Scientist: The target is the H15 domain of Xenopus laevis histone H1C: SGPSASELIVKSVSASKERGGVSLAALKKALAAGGYNVERNNSRLKLALKALVTKGTLTQVKGSGASGSFKLNK

The starting antibody Fv, numbered sequentially along each chain, is: VH: QVQLVQSGAEVKKPGASVKVSCKASGYTFTDYGMHWVRQAPGQGLEWVGWIYPFDGYTFYAQKFRGRVTMTRDTSISTAYMELSRLRSDDTAVYYCARDPDDTEFSWGGFAPWGRGTLVTVSS VL: QAVLTQPPSVSGAPGQRVTISCTGSSSNSGAFIDVHWYQQLPGTAPKLLIYENNKRPSGVPDRFSGSKSGTSASLAITGLQAEDEADYYCQSYASGLLAFVFGGGTQLTVL

A model of the two together, with the target as the first chain:
């Protein structure tokens, strides 16, 4: 078994140099490029992202729903 | 048809614990988050916490941390909420409610809701 | 310490338009993302009425509509009917609290 969706999300957001955060679309693209099956795991990806925000690992910094962007919470 | 069926009413004494169940049907249980919301008699809605059934991740409202535990059994598509050290002000209807059916990303808009489970705490 | 403030009650006659406000209050609760509305008929569970500020689920009549501007949201009901008599709740996610929050509820009376 490979890394969890949560681990992949954190790694991708950490690697980003985007000052405004990483959009959901950009995150999906990065994970897909790394071999994560976004189409099959869309629900897991979204819920992992929500979990990371609620526990304070990430912050949603603009937009809502699909238009939101996410950063590491310091 | 998507349904959430909750366990029956409970009467408890202060200091006891209660465990409420919520059986899901009509959808893939592990693909949606499950929220618990309570409503004291004559009062408004209060969010208690949520669980993601796929991996069991939980997050609780600060007021309930240390007293609430949310679990699930994926083999029977059932979520549970256990509240310990009950007080009279825990008397409420406890609802389970599913995260939205959401092909986009959403923070709330829960549907459907269970019919609720009345928990009465009295001496 | 309400995070989302609603009027406790509103009323209207059949056929009229009513609005119910939902206002975010407090710099300590952080940003609110989207506002959702629920209808709770007497003795029943809440039912999703409006989601993501202004979208209606299938089966909700178009006389129910929602809007949001800044920290303030509004539910509008036109062509008021007797069966609309219920409690109405707004709901959002408060990022500063890391919590889903509900307004205090509004009791709608149809006269």
């Amino acid at each position: 078994s490979g890394p969890s969706a949560s681990e992949l999300i954190v790694k991708s957001v950490s690697a980003s140099k985007e000052r405004g955060g990483v959009s959901l679309a950009a995150l999906k693209k990065a994970l897909a490029a790394g071999g994560y099956n976004v189409e099959r795991n869309n629900s897991r990806l979204k819920l992992a992202l929500k979990a990371l925000v609620t526990k304070g690992t990430l912050t949603q910094v603009k937009g809502s729903g699909a238009s939101g962007s996410f950063k590491l919470n310091k | 048809q998507v349904q959430l069926v909750q366990s029956g009413a409970e009467v408890k004494k202060p200091g006891a614990s209660v465990k409420v169940s919520c059986k899901a049907s009509g959808y893939t249980f592990t693909d949606y988050g499950m929220h618990w919301v309570r409503q004291a008699p004559g009062q408004g809605l209060e969010w208690v916490g949520w669980i993601y059934p796929f991996d069991g991740y939980t997050f609780y409202a600060q007021k309930f941390r240390g007293r609430v535990t949310m679990t699930r059994d994926t083999s029977i598509s059932t979520a549970y909420m256990e509240l310990s050290r009950l007080r009279s002000d825990d008397t409420a209807v406890y609802y389970c409610a599913r995260d939205p059916d959401d092909t986009e990303f959403s923070w709330g808009g829960f549907a459907p809701w269970g019919r609720g489970t009345l928990v009465t705490v009295s001496s | 310490q309400a995070v989302l403030t609603q009027p406790p009650s509103v009323s209207g006659a059949p056929g009229q338009r009513v609005t119910i406000s939902c206002t975010g209050s407090s710099s300590n609760s952080g940003a609110f993302i989207d506002v959702h509305w629920y209808q709770q008929l007497p003795g029943t569970a809440p039912k999703l009425l409006i989601y993501e500020n202004n979208k209606r689920p299938s089966g909700v009549p178009d006389r129910f509509s929602g809007s949001k501007s800044g920290t303030s949201a509004s539910l509008a009901i036109t062509g008021l009917q007797a069966e609309d008599e219920a409690d109405y709740y707004c709901q959002s996610y408060a990022s500063g609290l890391l919590a889903f929050v509900f307004g205090g509820g509004t009791q709608l009376t149809v006269l």

All structures and binding effects here are computed, not measured.

Heavy-chain H:Phe105, in CDR-H3, lies against target Leu24, Lys46, Leu49, Lys50 and Phe70. Does H:F105Q retain, exceed or fall short of the starting design's binding?

Colleague: It is predicted to fall short. Glutamine cannot be placed reliably, but a polar amide probably suits this largely hydrophobic patch poorly.

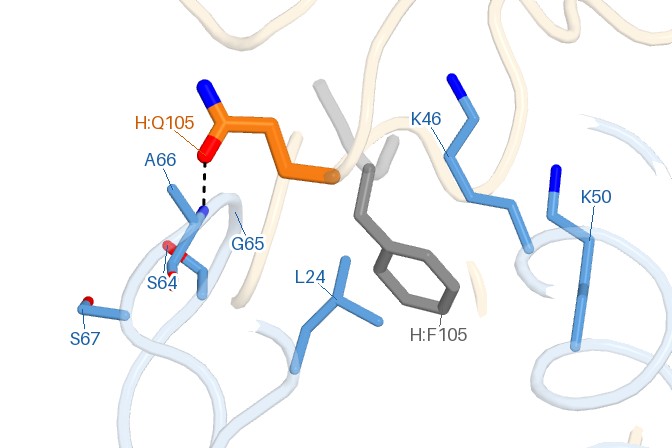
H:F105Q is shown near target Leu24, Lys46 and Lys50, with the old side chain gray, the new one orange and target residues blue. Dashes in these pictures mark polar contacts in a single prediction; the discussion ignores those that don't recur across predictions.

Scientist: H:Phe54, in CDR-H2, rests on target Arg44. Does H:F54Y hurt binding?

Colleague: No, predicted binding is essentially unchanged, and the start remains the incumbent. Tyrosine keeps the packing and hydrogen-bonds to Arg44, while H:Asp31 leaves target Ser43. The shared ring seems to matter more than the hydroxyl.

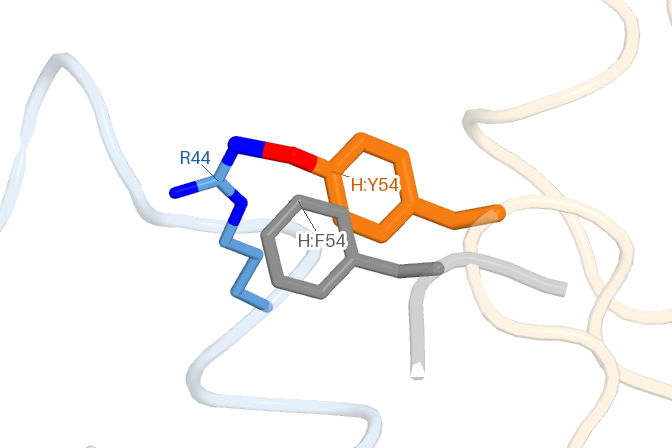
H:F54Y is shown beside target Arg44.

Scientist: H:Gly33, in CDR-H1, only grazes target Leu47. Is H:G33V expected to increase affinity?

Colleague: No, a large decrease is expected. No dependable pose emerges, though the site may lack room for a side chain or need glycine's backbone flexibility.

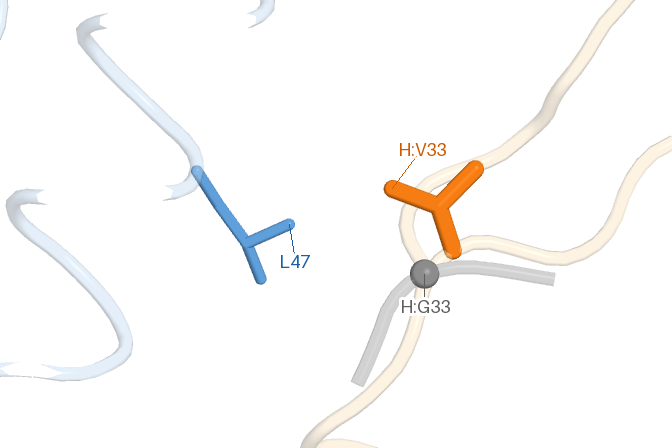
H:G33V is shown beside target Leu47.

Scientist: The backbone of H:Thr103, in CDR-H3, hydrogen-bonds to target Lys46. What does H:T103E do to complex formation?

Colleague: It is predicted to leave it about the same, so threonine stays. The bond survives, presumably because it does not involve the side chain. Light-chain L:Leu98 gains contact with target Thr54, while H:Phe105 loses target Leu24.

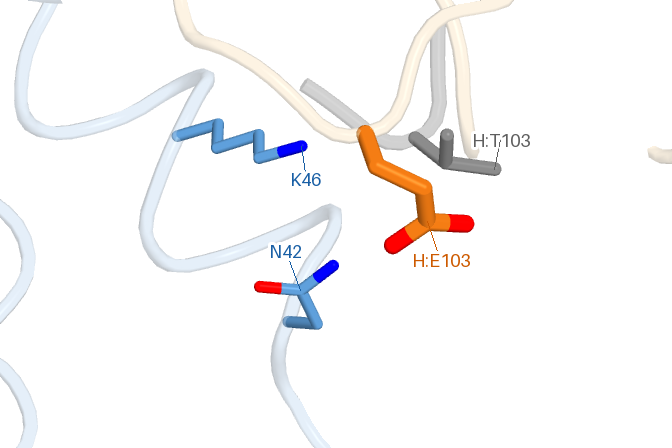
H:T103E is shown with target Asn42 and Lys46.

Scientist: L:Ile33, in CDR-L1, brushes target Gln60 and Gly65. How would L:I33D change engagement?

Colleague: It greatly strengthens predicted engagement, and this variant becomes the incumbent. Aspartate sits against target Ser64 and hydrogen-bonds to the Gly65 backbone. H:Phe105 gains a backbone-to-backbone bond with target Ala66, although H:Asp102 loses its bond to target Lys46 and L:Tyr93 leaves target Thr54. A compact hydrogen-bond acceptor probably suits this target loop better than a branched hydrocarbon.

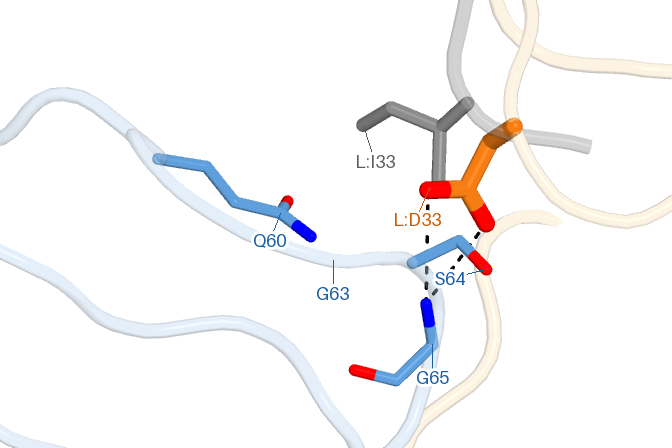
L:I33D is shown with target Gln60, Ser64 and Gly65.

Scientist: H:Asp55, in CDR-H2, has no persistent target contact. Does H:D55E match, exceed or fall short of the new incumbent?

Colleague: Its predicted binding falls short. Glutamate hydrogen-bonds to target Ser6, and other heavy-chain residues gain contacts with target Arg44, Leu47 and Ala48. However, H:Tyr57 loses its packing against target Ala51 and its bond to Thr54, which may outweigh those gains.

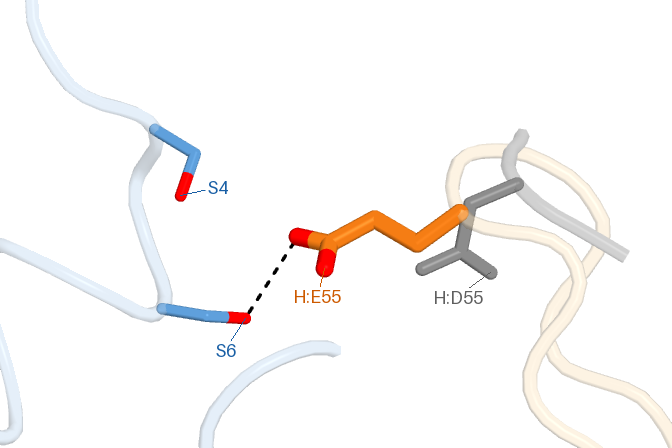
H:D55E is shown with target Ser4 and Ser6.

Scientist: H:Phe105 now touches target Gly65 and Ala66 as well as its original patch. Does H:F105L hurt binding?

Colleague: Yes, it hurts predicted binding. Leucine keeps target Lys46, Leu49, Lys50 and Phe70 but loses Leu24, Gly65 and the Ala66 bond. Hydrophobicity alone seems insufficient without the ring's reach and shape.

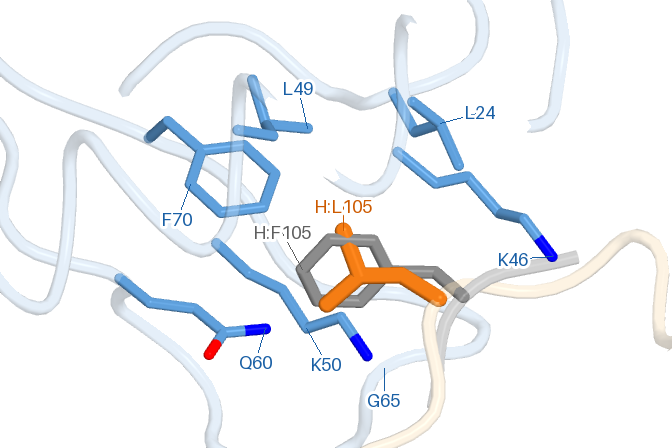
H:F105L is shown among target Leu24, Lys46, Leu49, Lys50 and Phe70.

Scientist: L:Asp33 contacts target Ser64 and the Gly65 backbone. Is L:D33N expected to increase affinity?

Colleague: No, a steep decrease is expected. Asparagine holds no lasting contact, and H:Glu104 and H:Phe105 lose their interactions with target Ala66, though H:Asp102 regains target Lys46. Despite its similar size, the neutral amide apparently cannot stand in for the carboxylate.

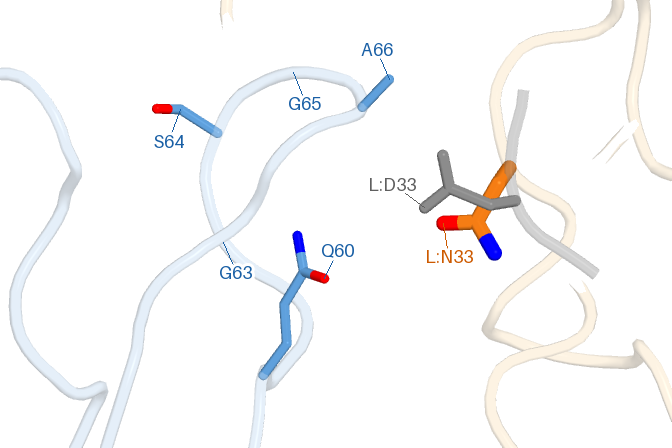
L:D33N is shown with target Ser64, Gly65 and Ala66.

Scientist: H:Glu104, in CDR-H3, leans on target Ala66. What is the prediction for complex formation with H:E104S?

Colleague: It is predicted to be strongly disfavored. Serine only skims target Lys46, H:Thr103 loses its bond to that lysine, and L:Asp33 leaves target Ser64, although L:Tyr93 regains target Thr54. Glutamate's length and charge may help seat the loop against this basic protein.

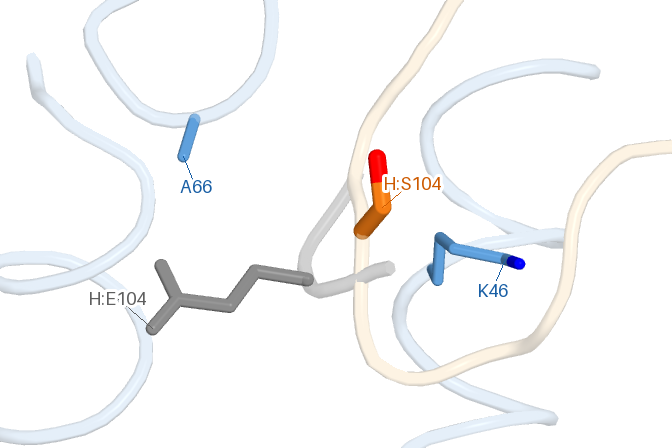
H:E104S is shown with target Lys46 and Ala66.

Scientist: How would H:G33W, at the glycine that just reaches target Leu47, change engagement?

Colleague: It sharply weakens predicted engagement. As with valine, the pose is uncertain, but both results suggest a site that needs glycine's small size or flexibility.

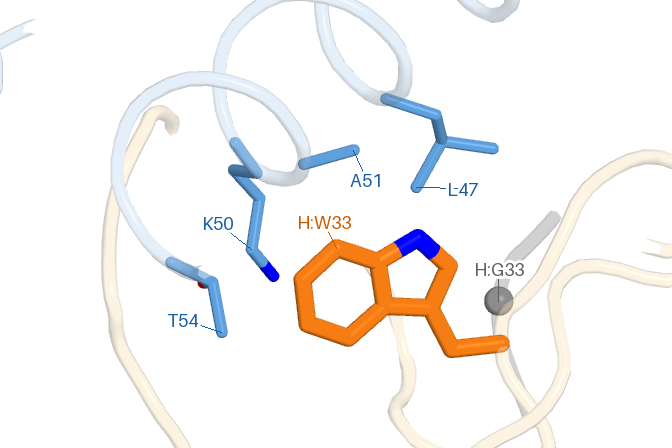
H:G33W is shown with target Leu47, Lys50, Ala51 and Thr54.

Scientist: H:Tyr57, in CDR-H2, lies against target Ala51 and Lys55, hydrogen-bonding to Thr54 and the Lys55 backbone. Does H:Y57R retain, exceed or fall short of the incumbent's binding?

Colleague: It is predicted to fall far short. Arginine's placement is unresolved, but removing the ring and bringing positive charge near Lys55 are plausible costs.

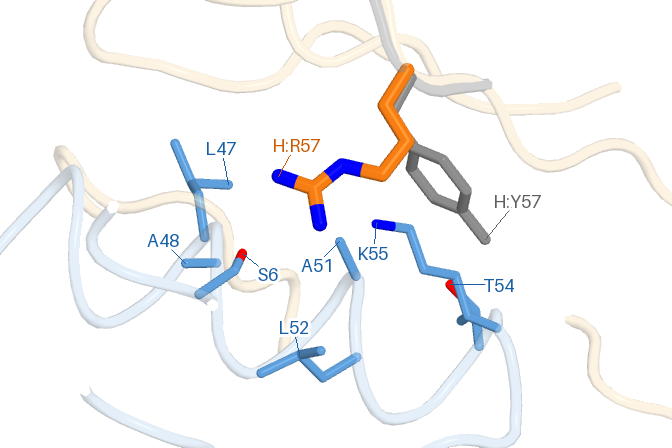
H:Y57R is overlaid on the incumbent's pose near target Ala51, Thr54 and Lys55.

Scientist: Back at H:Phe105, whose ring meets target Leu24, Leu49 and Phe70, does H:F105Y hurt binding?

Colleague: Yes, predicted binding suffers badly. Tyrosine contacts target Ser67 instead of that patch. Neighboring H:Glu104, H:Ser106 and H:Trp107 lose contacts with target Ala66, Lys50 and Thr54, respectively, while L:Leu98 picks up Thr54. Burying the hydroxyl is probably costly enough to displace the ring.

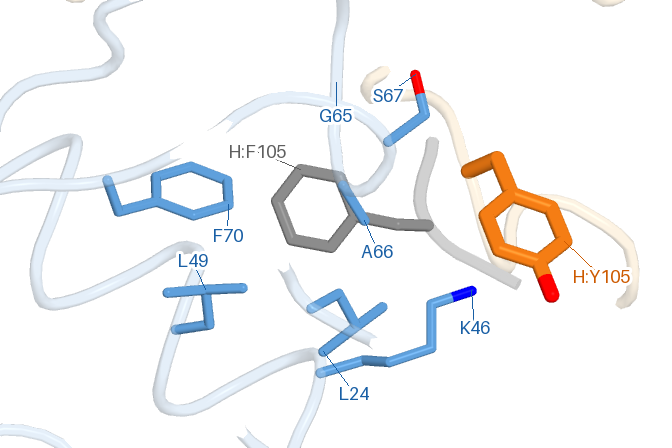
H:F105Y is shown with target Leu24, Leu49, Ser67 and Phe70.

Scientist: L:Asp34, in CDR-L1, hydrogen-bonds to target Ser64. Is L:D34L expected to increase affinity?

Colleague: No, a large drop is expected. Leucine touches Ser64, but its side chain cannot hydrogen-bond. CDR-H3 gains packing against target Gln60 while losing its Ala66 contacts and a backbone bond to Lys50. The aspartate may help align both binder loops.

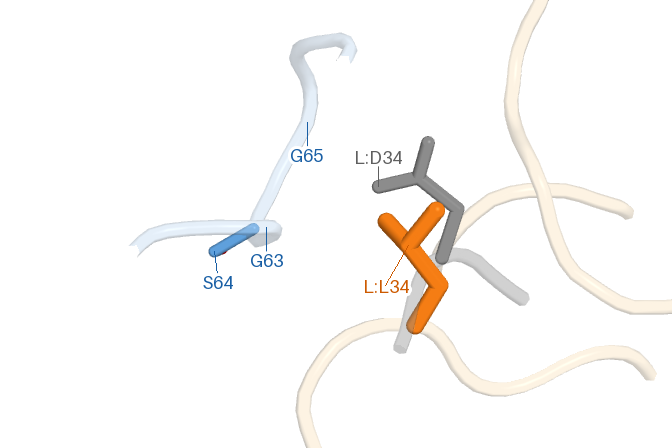
L:D34L is shown with target Gly63, Ser64 and Gly65.

Scientist: L:D33T replaces the aspartate contacting target Ser64 and Gly65. What happens to complex formation?

Colleague: It is predicted to be heavily disfavored. Threonine finds no consistent partner, though L:Tyr93 regains target Thr54. Like isoleucine, it is uncharged and branches near the backbone, which may fit poorly here.

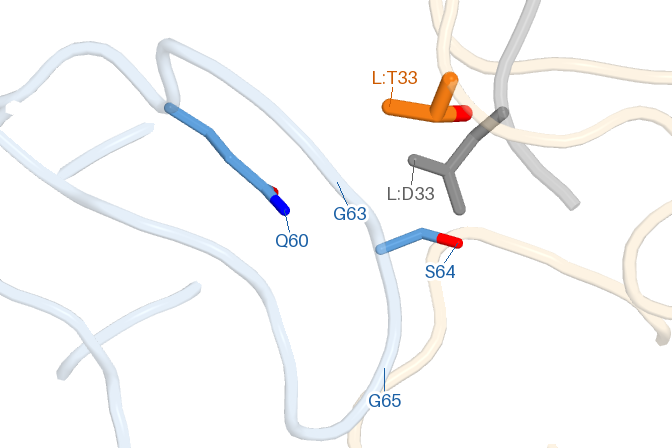
L:D33T is shown with target Gln60, Ser64 and Gly65.

Scientist: How would H:F54N, replacing the ring against target Arg44, change engagement?

Colleague: It weakens modelled engagement. Asparagine scarcely reaches Arg44. Since tyrosine is tolerated, a broad aromatic face against the arginine is probably what counts.

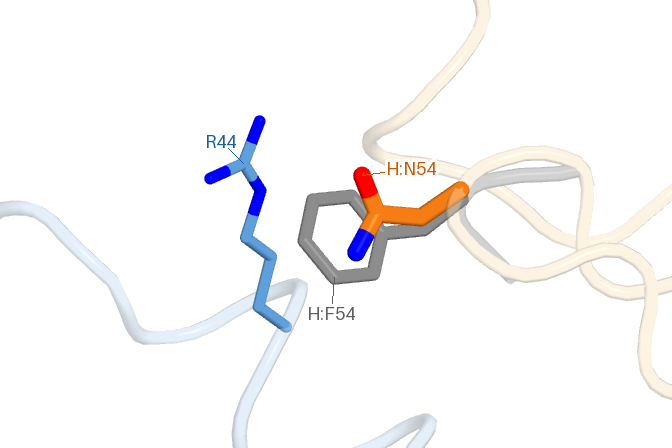
H:F54N is shown beside target Arg44.

Scientist: H:Tyr52, in CDR-H2, rests against target Leu47. Does H:Y52V retain, exceed or fall short of the incumbent's binding?

Colleague: It is predicted to exceed it and becomes the incumbent. Valine keeps the Leu47 contact, while H:Thr30 gains hydrogen bonds to target Arg44 and H:Tyr32 bonds to target Ser43. H:Tyr57 loses target Ala51, and H:Phe59 loses target Thr54. The smaller side chain may let CDR-H1 settle closer to the target helix.

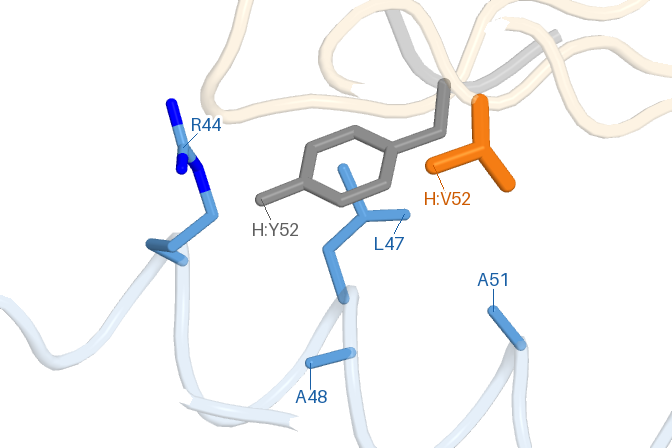
H:Y52V is shown with target Arg44, Leu47, Ala48 and Ala51.

Scientist: L:Asp33 still contacts target Ser64 and Gly65. Does L:D33G hurt binding?

Colleague: No, predicted binding is essentially unchanged, and aspartate stays. Glycine makes no stable contact, H:Tyr57 loses its bond to target Thr54, and H:Glu104 leaves target Ala66, so the contacts do not explain this result. Glycine may avoid a poor fit that isoleucine, asparagine and threonine suffer, but it is also the only one of them paired with H:Val52.

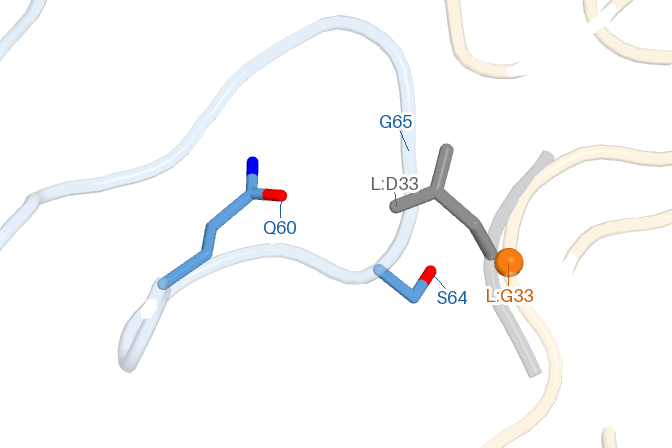
L:D33G is shown with target Gln60, Ser64 and Gly65.

Scientist: Which design ranks highest overall?

Colleague: The H:Y52V/L:I33D variant, which has a confidently modelled interface and is predicted to bind far better than the start: VH: QVQLVQSGAEVKKPGASVKVSCKASGYTFTDYGMHWVRQAPGQGLEWVGWIVPFDGYTFYAQKFRGRVTMTRDTSISTAYMELSRLRSDDTAVYYCARDPDDTEFSWGGFAPWGRGTLVTVSS VL: QAVLTQPPSVSGAPGQRVTISCTGSSSNSGAFDDVHWYQQLPGTAPKLLIYENNKRPSGVPDRFSGSKSGTSASLAITGLQAEDEADYYCQSYASGLLAFVFGGGTQLTVL

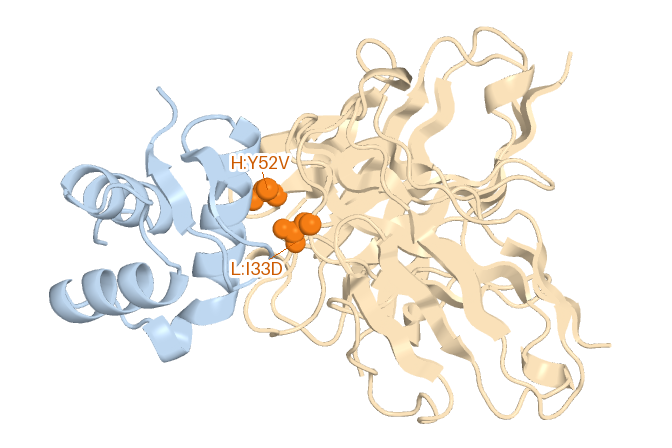
The final complex shows the target in pale blue and the binder in pale orange, with H:Val52 and L:Asp33 as orange spheres.

Scientist: What does this target want from a binder?

Colleague: The predictions favor H:Phe105 against target Leu24, Leu49 and Phe70, with H:Glu104 beside it. Along the target helix, they favor H:Gly33, compact hydrophobic H:Val52, an aromatic ring at H:54, short acidic H:Asp55 and H:Tyr57. H:Trp50, H:Asp99 and H:Trp107 surround target Lys50, though no variant tests them. At the target's Ser64 loop, they favor L:Asp34 and L:Asp33, with glycine tolerated at the latter.

They disfavor bulk at H:33, a polar or smaller replacement at H:105, arginine at H:57, serine at H:104, leucine at L:34, and isoleucine, asparagine or threonine at L:33.